Nanobody mutations against a YopX domain protein

The target is a YopX protein domain-containing protein from metagenomes.

Target sequence: MNNIKFRQAIFLGDEFHHWHYWGFIDGAFIGPETNLSSTSEALKNSQMFTTLLDKNKARIYEGDKVKDWHNDYKAVVVEWDEGWSGFAPFINFTNHHQSDMTEVIGNIYESD

Starting nanobody, numbered sequentially: EVQLVESGGGLVQAGGSLRLSCVASGITLSNNLVAWYRQPPGNERDWVATIFRSLTGYADSVKGRFTVSRDNAKNTLYLQMNSLEPEDTATYYCWDFRNAIWGQGTLVTVSS

Structure prediction before any mutation:
Amino acid sequence: MNNIKFRQAIFLGDEFHHWHYWGFIDGAFIGPETNLSSTSEALKNSQMFTTLLDKNKARIYEGDKVKDWHNDYKAVVVEWDEGWSGFAPFINFTNHHQSDMTEVIGNIYESD
Amino acid sequence: EVQLVESGGGLVQAGGSLRLSCVASGITLSNNLVAWYRQPPGNERDWVATIFRSLTGYADSVKGRFTVSRDNAKNTLYLQMNSLEPEDTATYYCWDFRNAIWGQGTLVTVSS
């Protein structure tokens, strides 16, 4: 399945305005929004879909803030981990976190 | 200077296989969003395959027959093409989304 999908944060001035969703759509790979920014800037503001859903069936993206109920609900930012080729906190060989036991509570662009 | 150089094209009979290479210089391909496109004679460039981190995506017309991969030590993107069909005849290009650059292309001709 082609699960390479992104959301790109679109700003008006310094303020977050909305998400532009891009990547694999309807059998084609669609690029980011570049009307107001370079491709490099658009990619910098894009967050990858992890292919995981939280306990409420919400899609979990890189840059989301999630809480794990076993750890006093302290928020953790979802980040790509080069060493494990996966998204912390959900992947490593000793990881006990399951995405369907977590909750998305914000992200690095909208919670600020 | 930033360059992408494709190679490995040629003439092959239907049912055959080829492996294309795309060697990058002046940029590092690891962690980049990179893709293969192809341009059939007299037609537009069509997306073929994309690799990003641990994920790959394929156009429906090549899924199951083509495999995209990357060798970070050689700074090289590969496209393994199996079970080739005459409709796969095209000039194949690699594309790096971050730098918005194309290679020069390598011609693949599949005879019946």

All structures and effects on binding here are computer predictions, not measurements.

Problem 1. The starting nanobody is the baseline, the design each round must beat. In its CDR2 loop, Thr50 packs against target Ile4 and Phe29, and Phe52 against target Phe6 and Met48. What do T50G and F52E do together?

Solution. The pair is predicted to bind worse, with no reliable pose. Removing one side chain and putting a charge in place of the other probably costs hydrophobic packing, though their shares cannot be separated.

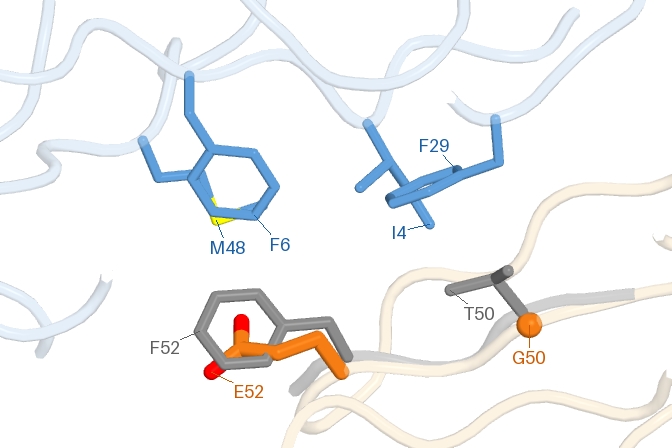
T50G and F52E, overlaid on the baseline pose near target Ile4, Phe6, Phe29 and Met48, with old side chains gray, new ones orange and target residues blue. Dashes in these pictures mark polar contacts in a single prediction; a bond that most other predictions lack is treated as absent in the text.

Problem 2. Binder Leu33, in CDR1, touches target Phe6, Trp22 and Phe29, while binder Tyr58, in CDR2, makes a backbone hydrogen bond to target Asn2. How do L33M and Y58I fare?

Solution. Predicted binding is worse, and the pose is uncertain. Flexible methionine may fit the aromatic cluster less well, or isoleucine may disturb CDR2.

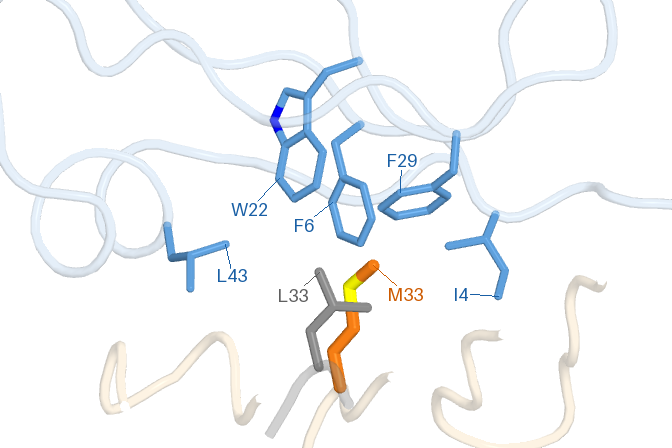
L33M beside target Phe6, Trp22 and Phe29.

Problem 3. Binder Phe97, in CDR3, rests against target Phe29. What follows from F97M?

Solution. The variant is predicted to bind worse and has no dependable placement. Methionine is also hydrophobic, so the loss suggests that the flat, rigid ring matters on this aromatic surface.

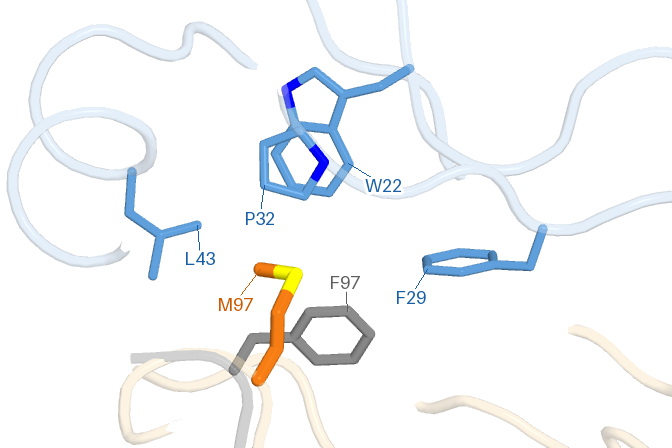
F97M near target Trp22, Phe29, Pro32 and Leu43.

Problem 4. Binder Asn31, in CDR1, hydrogen bonds to Glu82 in a target loop. What is the effect of N31Y?

Solution. It is predicted to bind worse, without a clear pose. Tyrosine can donate a hydrogen bond too, but its bulk may not fit where the small amide does.

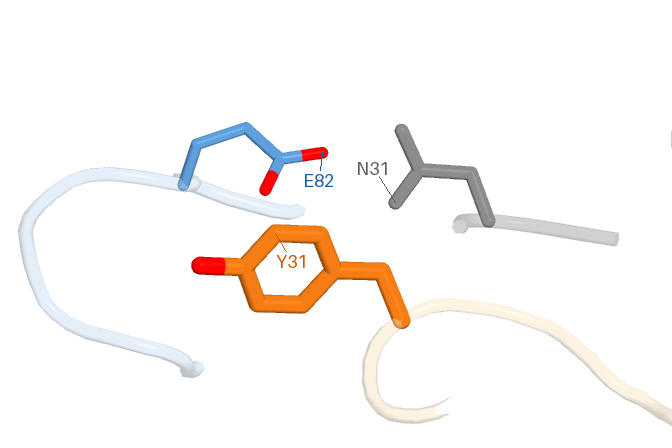
N31Y beside target Glu82.

Problem 5. Binder Thr56, in CDR2, only grazes target Asn2 and Ile4. How does T56L compare?

Solution. Binding is predicted to be worse, and no firm pose emerges. Such light contacts do not explain the loss; threonine may help shape the loop.

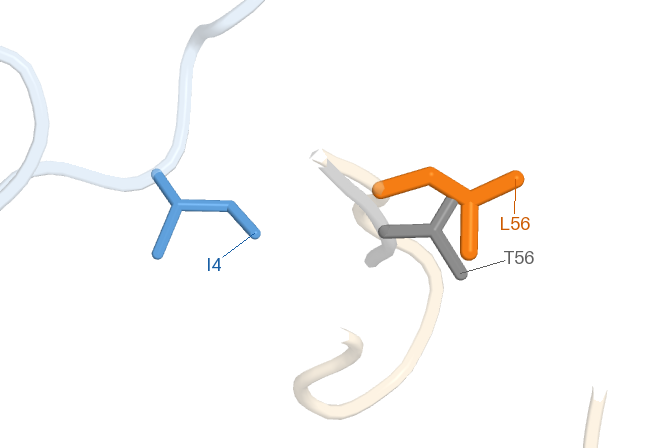
T56L near target Ile4.

Problem 6. Binder Arg53, in CDR2, lies against target Met48 and Trp80 and forms a salt bridge with target Glu62. What happens when R53E is combined with N31G, at the binder's contact with target Glu82?

Solution. This design is predicted to bind worse and cannot be placed reliably. Glutamate would face a like charge at Glu62, and glycine has no side chain to offer Glu82. Either could be responsible.

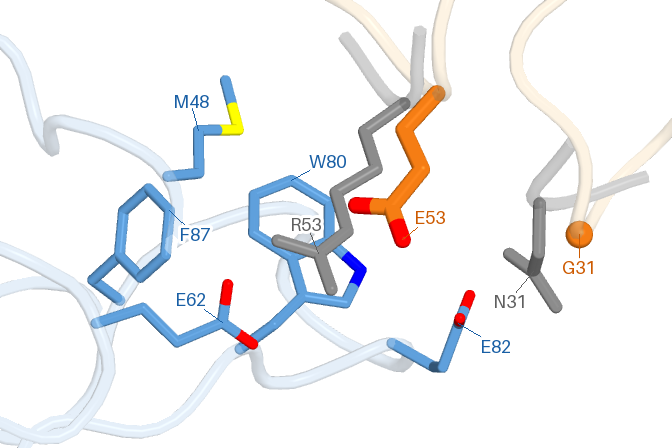
R53E and N31G, overlaid on the baseline pose near target Met48, Glu62, Trp80 and Glu82.

Problem 7. R53F puts an aromatic ring where the binder's arginine meets target Met48, Trp80 and Glu62. What results?

Solution. The prediction is for worse binding, with an unsettled pose. A ring could pack against methionine and tryptophan, but it cannot form a salt bridge, which suggests that the charge matters.

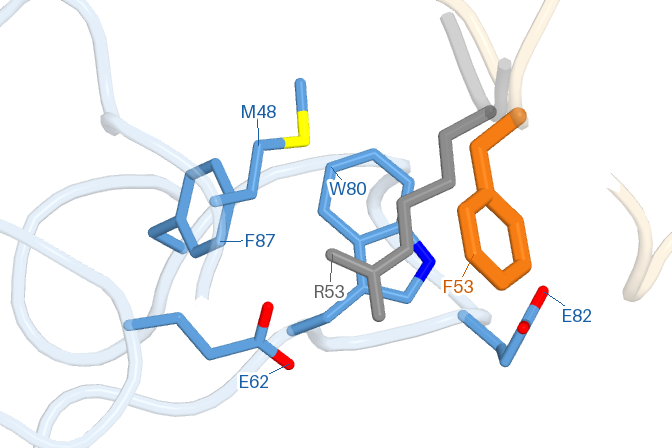
R53F, overlaid on the baseline pose near target Met48, Glu62 and Trp80.

Problem 8. R53L makes the same binder position aliphatic, and Y58F removes the hydroxyl from the binder residue whose backbone bonds to target Asn2. How does the pair do?

Solution. It is predicted to bind worse, with no trustworthy pose. A backbone bond needs no side-chain hydroxyl, so the missing arginine is the likelier cause, although this round cannot establish that.

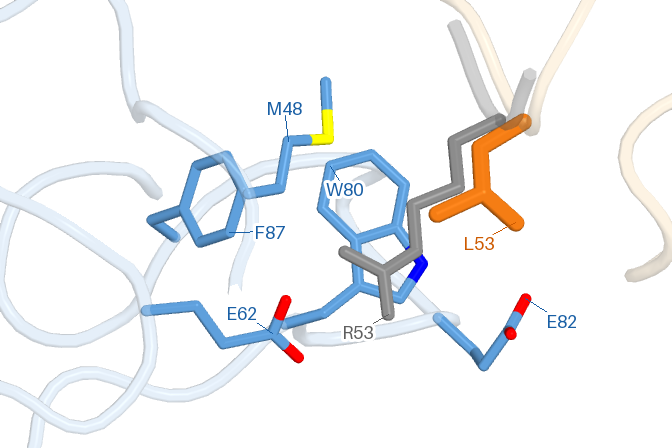
R53L, overlaid on the baseline pose near target Met48, Glu62 and Trp80.

Problem 9. Binder Gly57, in CDR2, brushes target Asn2 and Ile4. What comes of G57L together with R53P, at the binder's salt bridge to target Glu62?

Solution. Together they are predicted to bind worse, leaving the pose in doubt. Proline removes the charge and constrains the backbone, which could mask any effect of the leucine.

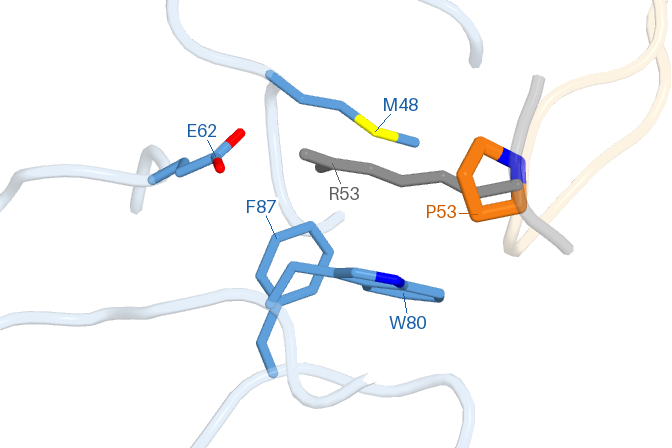
R53P, overlaid on the baseline pose near target Met48, Glu62 and Trp80.

Problem 10. L33I moves the branch point of the binder side chain that meets target Phe6, Trp22 and Phe29. What does that do?

Solution. It is predicted to bind about as well, and the baseline stays. Ile33 keeps Phe6 and Trp22 but loses Phe29, and binder Asn31 loses its hydrogen bond to target Glu82. Neither lost contact seems essential here, perhaps because a branched hydrophobic group still covers the other rings.

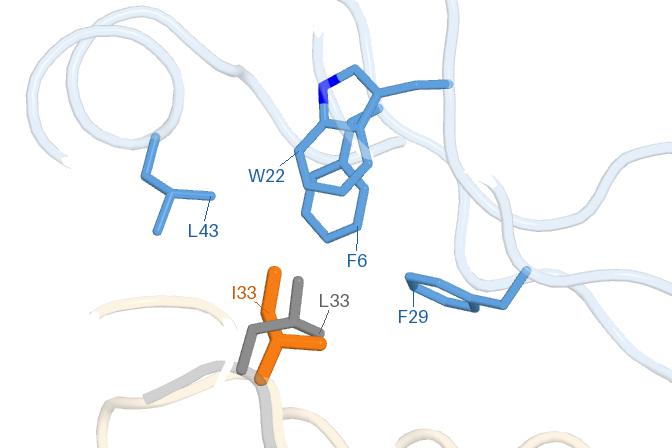
L33I among target Phe6, Trp22, Phe29 and Leu43.

Problem 11. N31R places a positive charge at the binder's contact with target Glu82, and T50D a negative one at its contact with target Ile4 and Phe29. What is the net effect?

Solution. Worse binding is predicted, with no well-defined pose. Arginine might pair with Glu82, but it is much longer than asparagine, and aspartate would be costly to bury against hydrophobic residues. The pairing leaves the cause open.

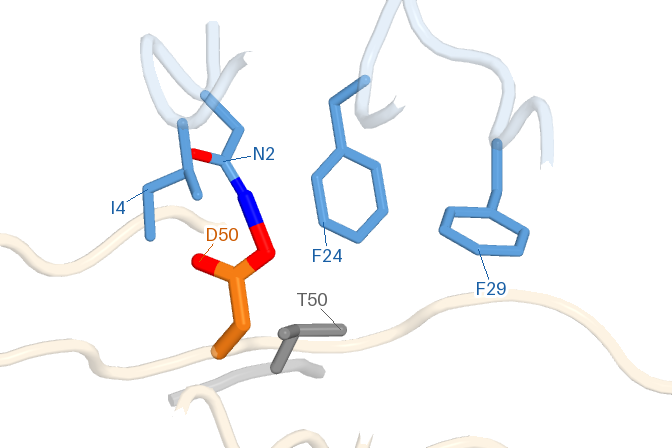
T50D near target Ile4, Phe24 and Phe29.

Problem 12. What does R53L do alone, with binder Tyr58 intact, at the site formed by target Met48, Trp80 and Glu62?

Solution. It too is predicted to bind worse and lacks a reliable pose. A loss therefore needs no help from Y58F. Leucine offers hydrophobic surface but presumably leaves Glu62 without a partner.

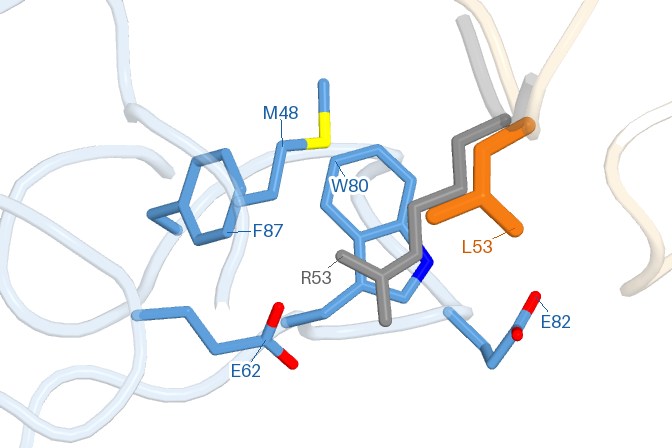
R53L, overlaid on the baseline pose near target Met48, Glu62, Trp80 and Phe87.

Problem 13. R53S shortens the binder side chain that reaches target Glu62, and Y58V replaces the binder tyrosine bonded through its backbone to target Asn2. How does this combination perform?

Solution. It is predicted to bind worse, and its placement is unclear. Serine is probably too short to reach Glu62, while the valine's contribution cannot be read.

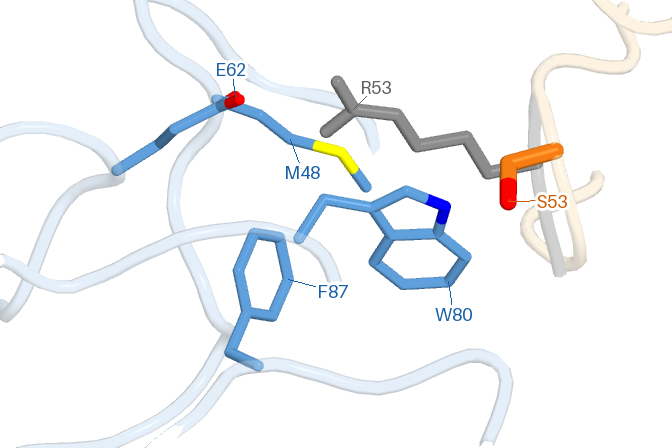
R53S, overlaid on the baseline pose near target Met48, Glu62 and Trp80.

Problem 14. How does the binder respond to R53S by itself, opposite target Met48, Trp80 and Glu62?

Solution. Predicted binding is again worse, with no firm pose. Aromatic, aliphatic and small polar replacements have now each lost ground alone, suggesting that the site favors arginine's combination of length and positive charge.

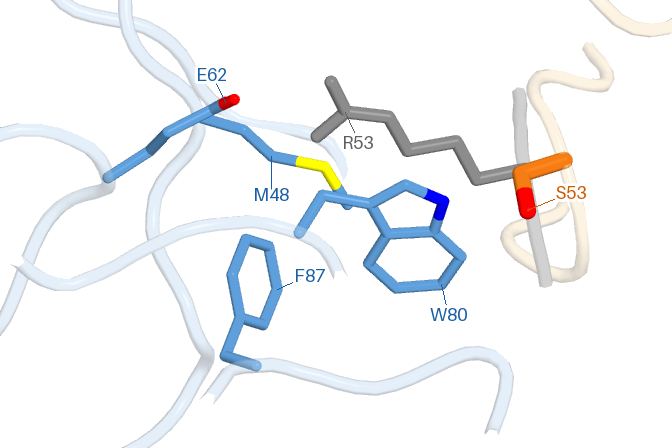
R53S, overlaid on the baseline pose near target Met48, Glu62, Trp80 and Phe87.

Problem 15. Binder Arg98, in CDR3, makes only glancing contact with Ser40 and Leu43 in a target helix. What does R98N bring?

Solution. The variant is predicted to bind better and becomes the baseline. Asn98 packs against Leu43, although binder Leu33 loses its contact with target Phe29. Arg98 had no salt bridge to give up, and a shorter, neutral side chain may settle more easily against the helix.

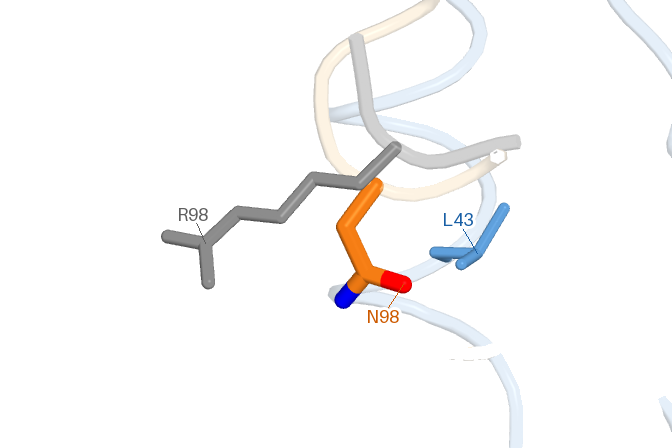
R98N beside target Leu43.

Problem 16. With R98N in place, R53G removes the binder side chain facing target Met48, Trp80 and Glu62, and G57Y adds a ring where the binder skims target Asn2 and Ile4. What happens?

Solution. This design is predicted to bind far worse, with no credible pose. Losing the arginine is a likely cause, given the earlier rounds. Tyrosine may also crowd the interface, but it is not tested alone.

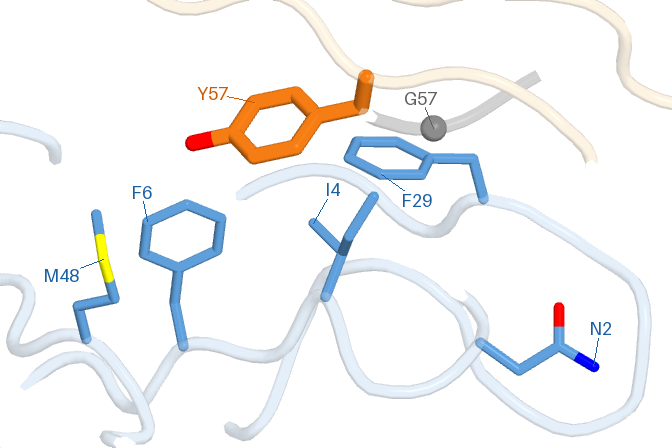
G57Y near target Asn2, Ile4, Phe6 and Phe29.

Problem 17. Binder Gly57 lightly touches target Asn2 and Ile4, and its CDR2 neighbor Ala59 has no consistent target contact. What do G57T and A59I do?

Solution. The pair is predicted to bind far better and joins R98N in the baseline. Thr57 hydrogen bonds to the backbone of target Asn2 and packs against target Ile4 and Phe24, while Ile59 just reaches target Gly27.

Elsewhere, binder Leu33 gains target Phe24, and binder framework residue Trp47 adds packing on target Gly27 and Ala28. Binder Thr50 loses Ile4, and binder Tyr58 loses its bond to Asn2. Threonine's hydroxyl and methyl group plausibly suit a spot where exposed backbone meets hydrophobic side chains, but neither mutation can be credited alone.

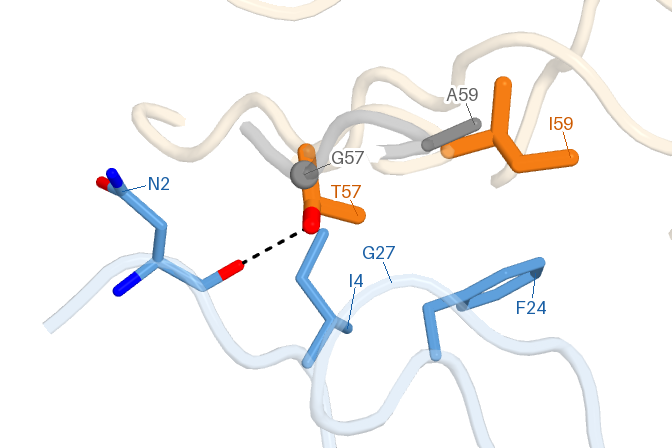
G57T and A59I near target Asn2, Ile4, Phe24 and Gly27.

Problem 18. Binder Thr50 now packs against target Phe24, and binder Thr56 grazes target Asn2. How do T50E and T56Y fare?

Solution. They are predicted to bind far worse, so the baseline stands. Glu50 packs against target Ile4, Tyr56 only brushes target Met1 and Ile4, and binder Thr57 gains a hydrogen bond to the Ile4 backbone. However, binder Leu33 loses Phe24, and binder Trp47 loses target Gly27 and Ala28. A charge on the hydrophobic surface, the larger ring, or both may shift the binder away from that packing.

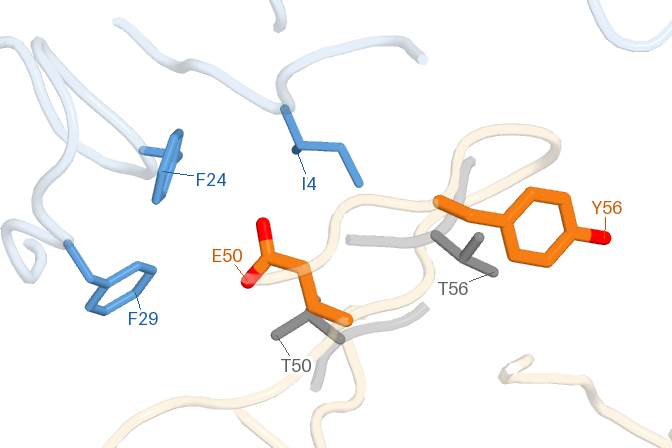
T50E and T56Y near target Ile4, Phe24 and Phe29.

The best design carries G57T, A59I and R98N. It is predicted to bind far better than the start, with moderate confidence in its modelled interface.

Final sequence: EVQLVESGGGLVQAGGSLRLSCVASGITLSNNLVAWYRQPPGNERDWVATIFRSLTTYIDSVKGRFTVSRDNAKNTLYLQMNSLEPEDTATYYCWDFNNAIWGQGTLVTVSS

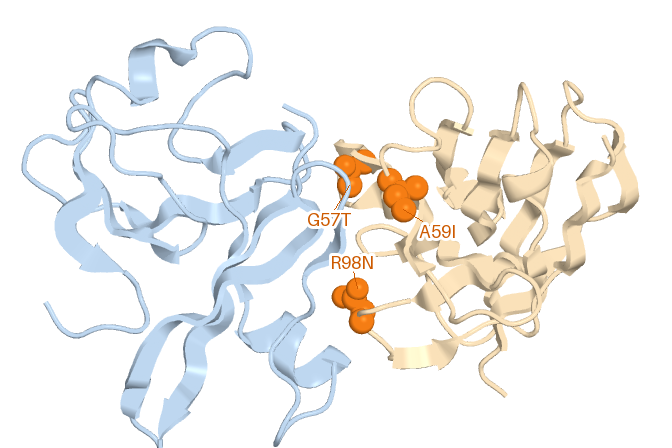
The final complex, with the target pale blue, the binder pale orange and side chains that differ from the start as orange spheres.

Against this target, the predictions favor hydrophobic cover for the strand residues Ile4, Phe6, Trp22, Phe24, Phe29 and Met48. The binder supplies it through a branched aliphatic side chain at 33, aromatic rings at 47, 52 and 97, and Leu55, although Trp47 and Leu55 are never varied. Binder Trp95 and Phe97 also meet the target helix at Thr39.

Around that surface, the predictions favor binder Arg53, which both packs and pairs with target Glu62, a small polar residue at 31 facing target Glu82, and compact, neutral Asn98 against target Leu43. They also favor binder Thr57, bonded to the target backbone at Asn2, together with Ile59.

They argue against replacing binder Arg53, trading Phe97 for methionine, or adding bulk at 31 or 56. Acidic residues at binder positions 50 and 52 also look unfavorable, though that evidence comes only from paired mutations.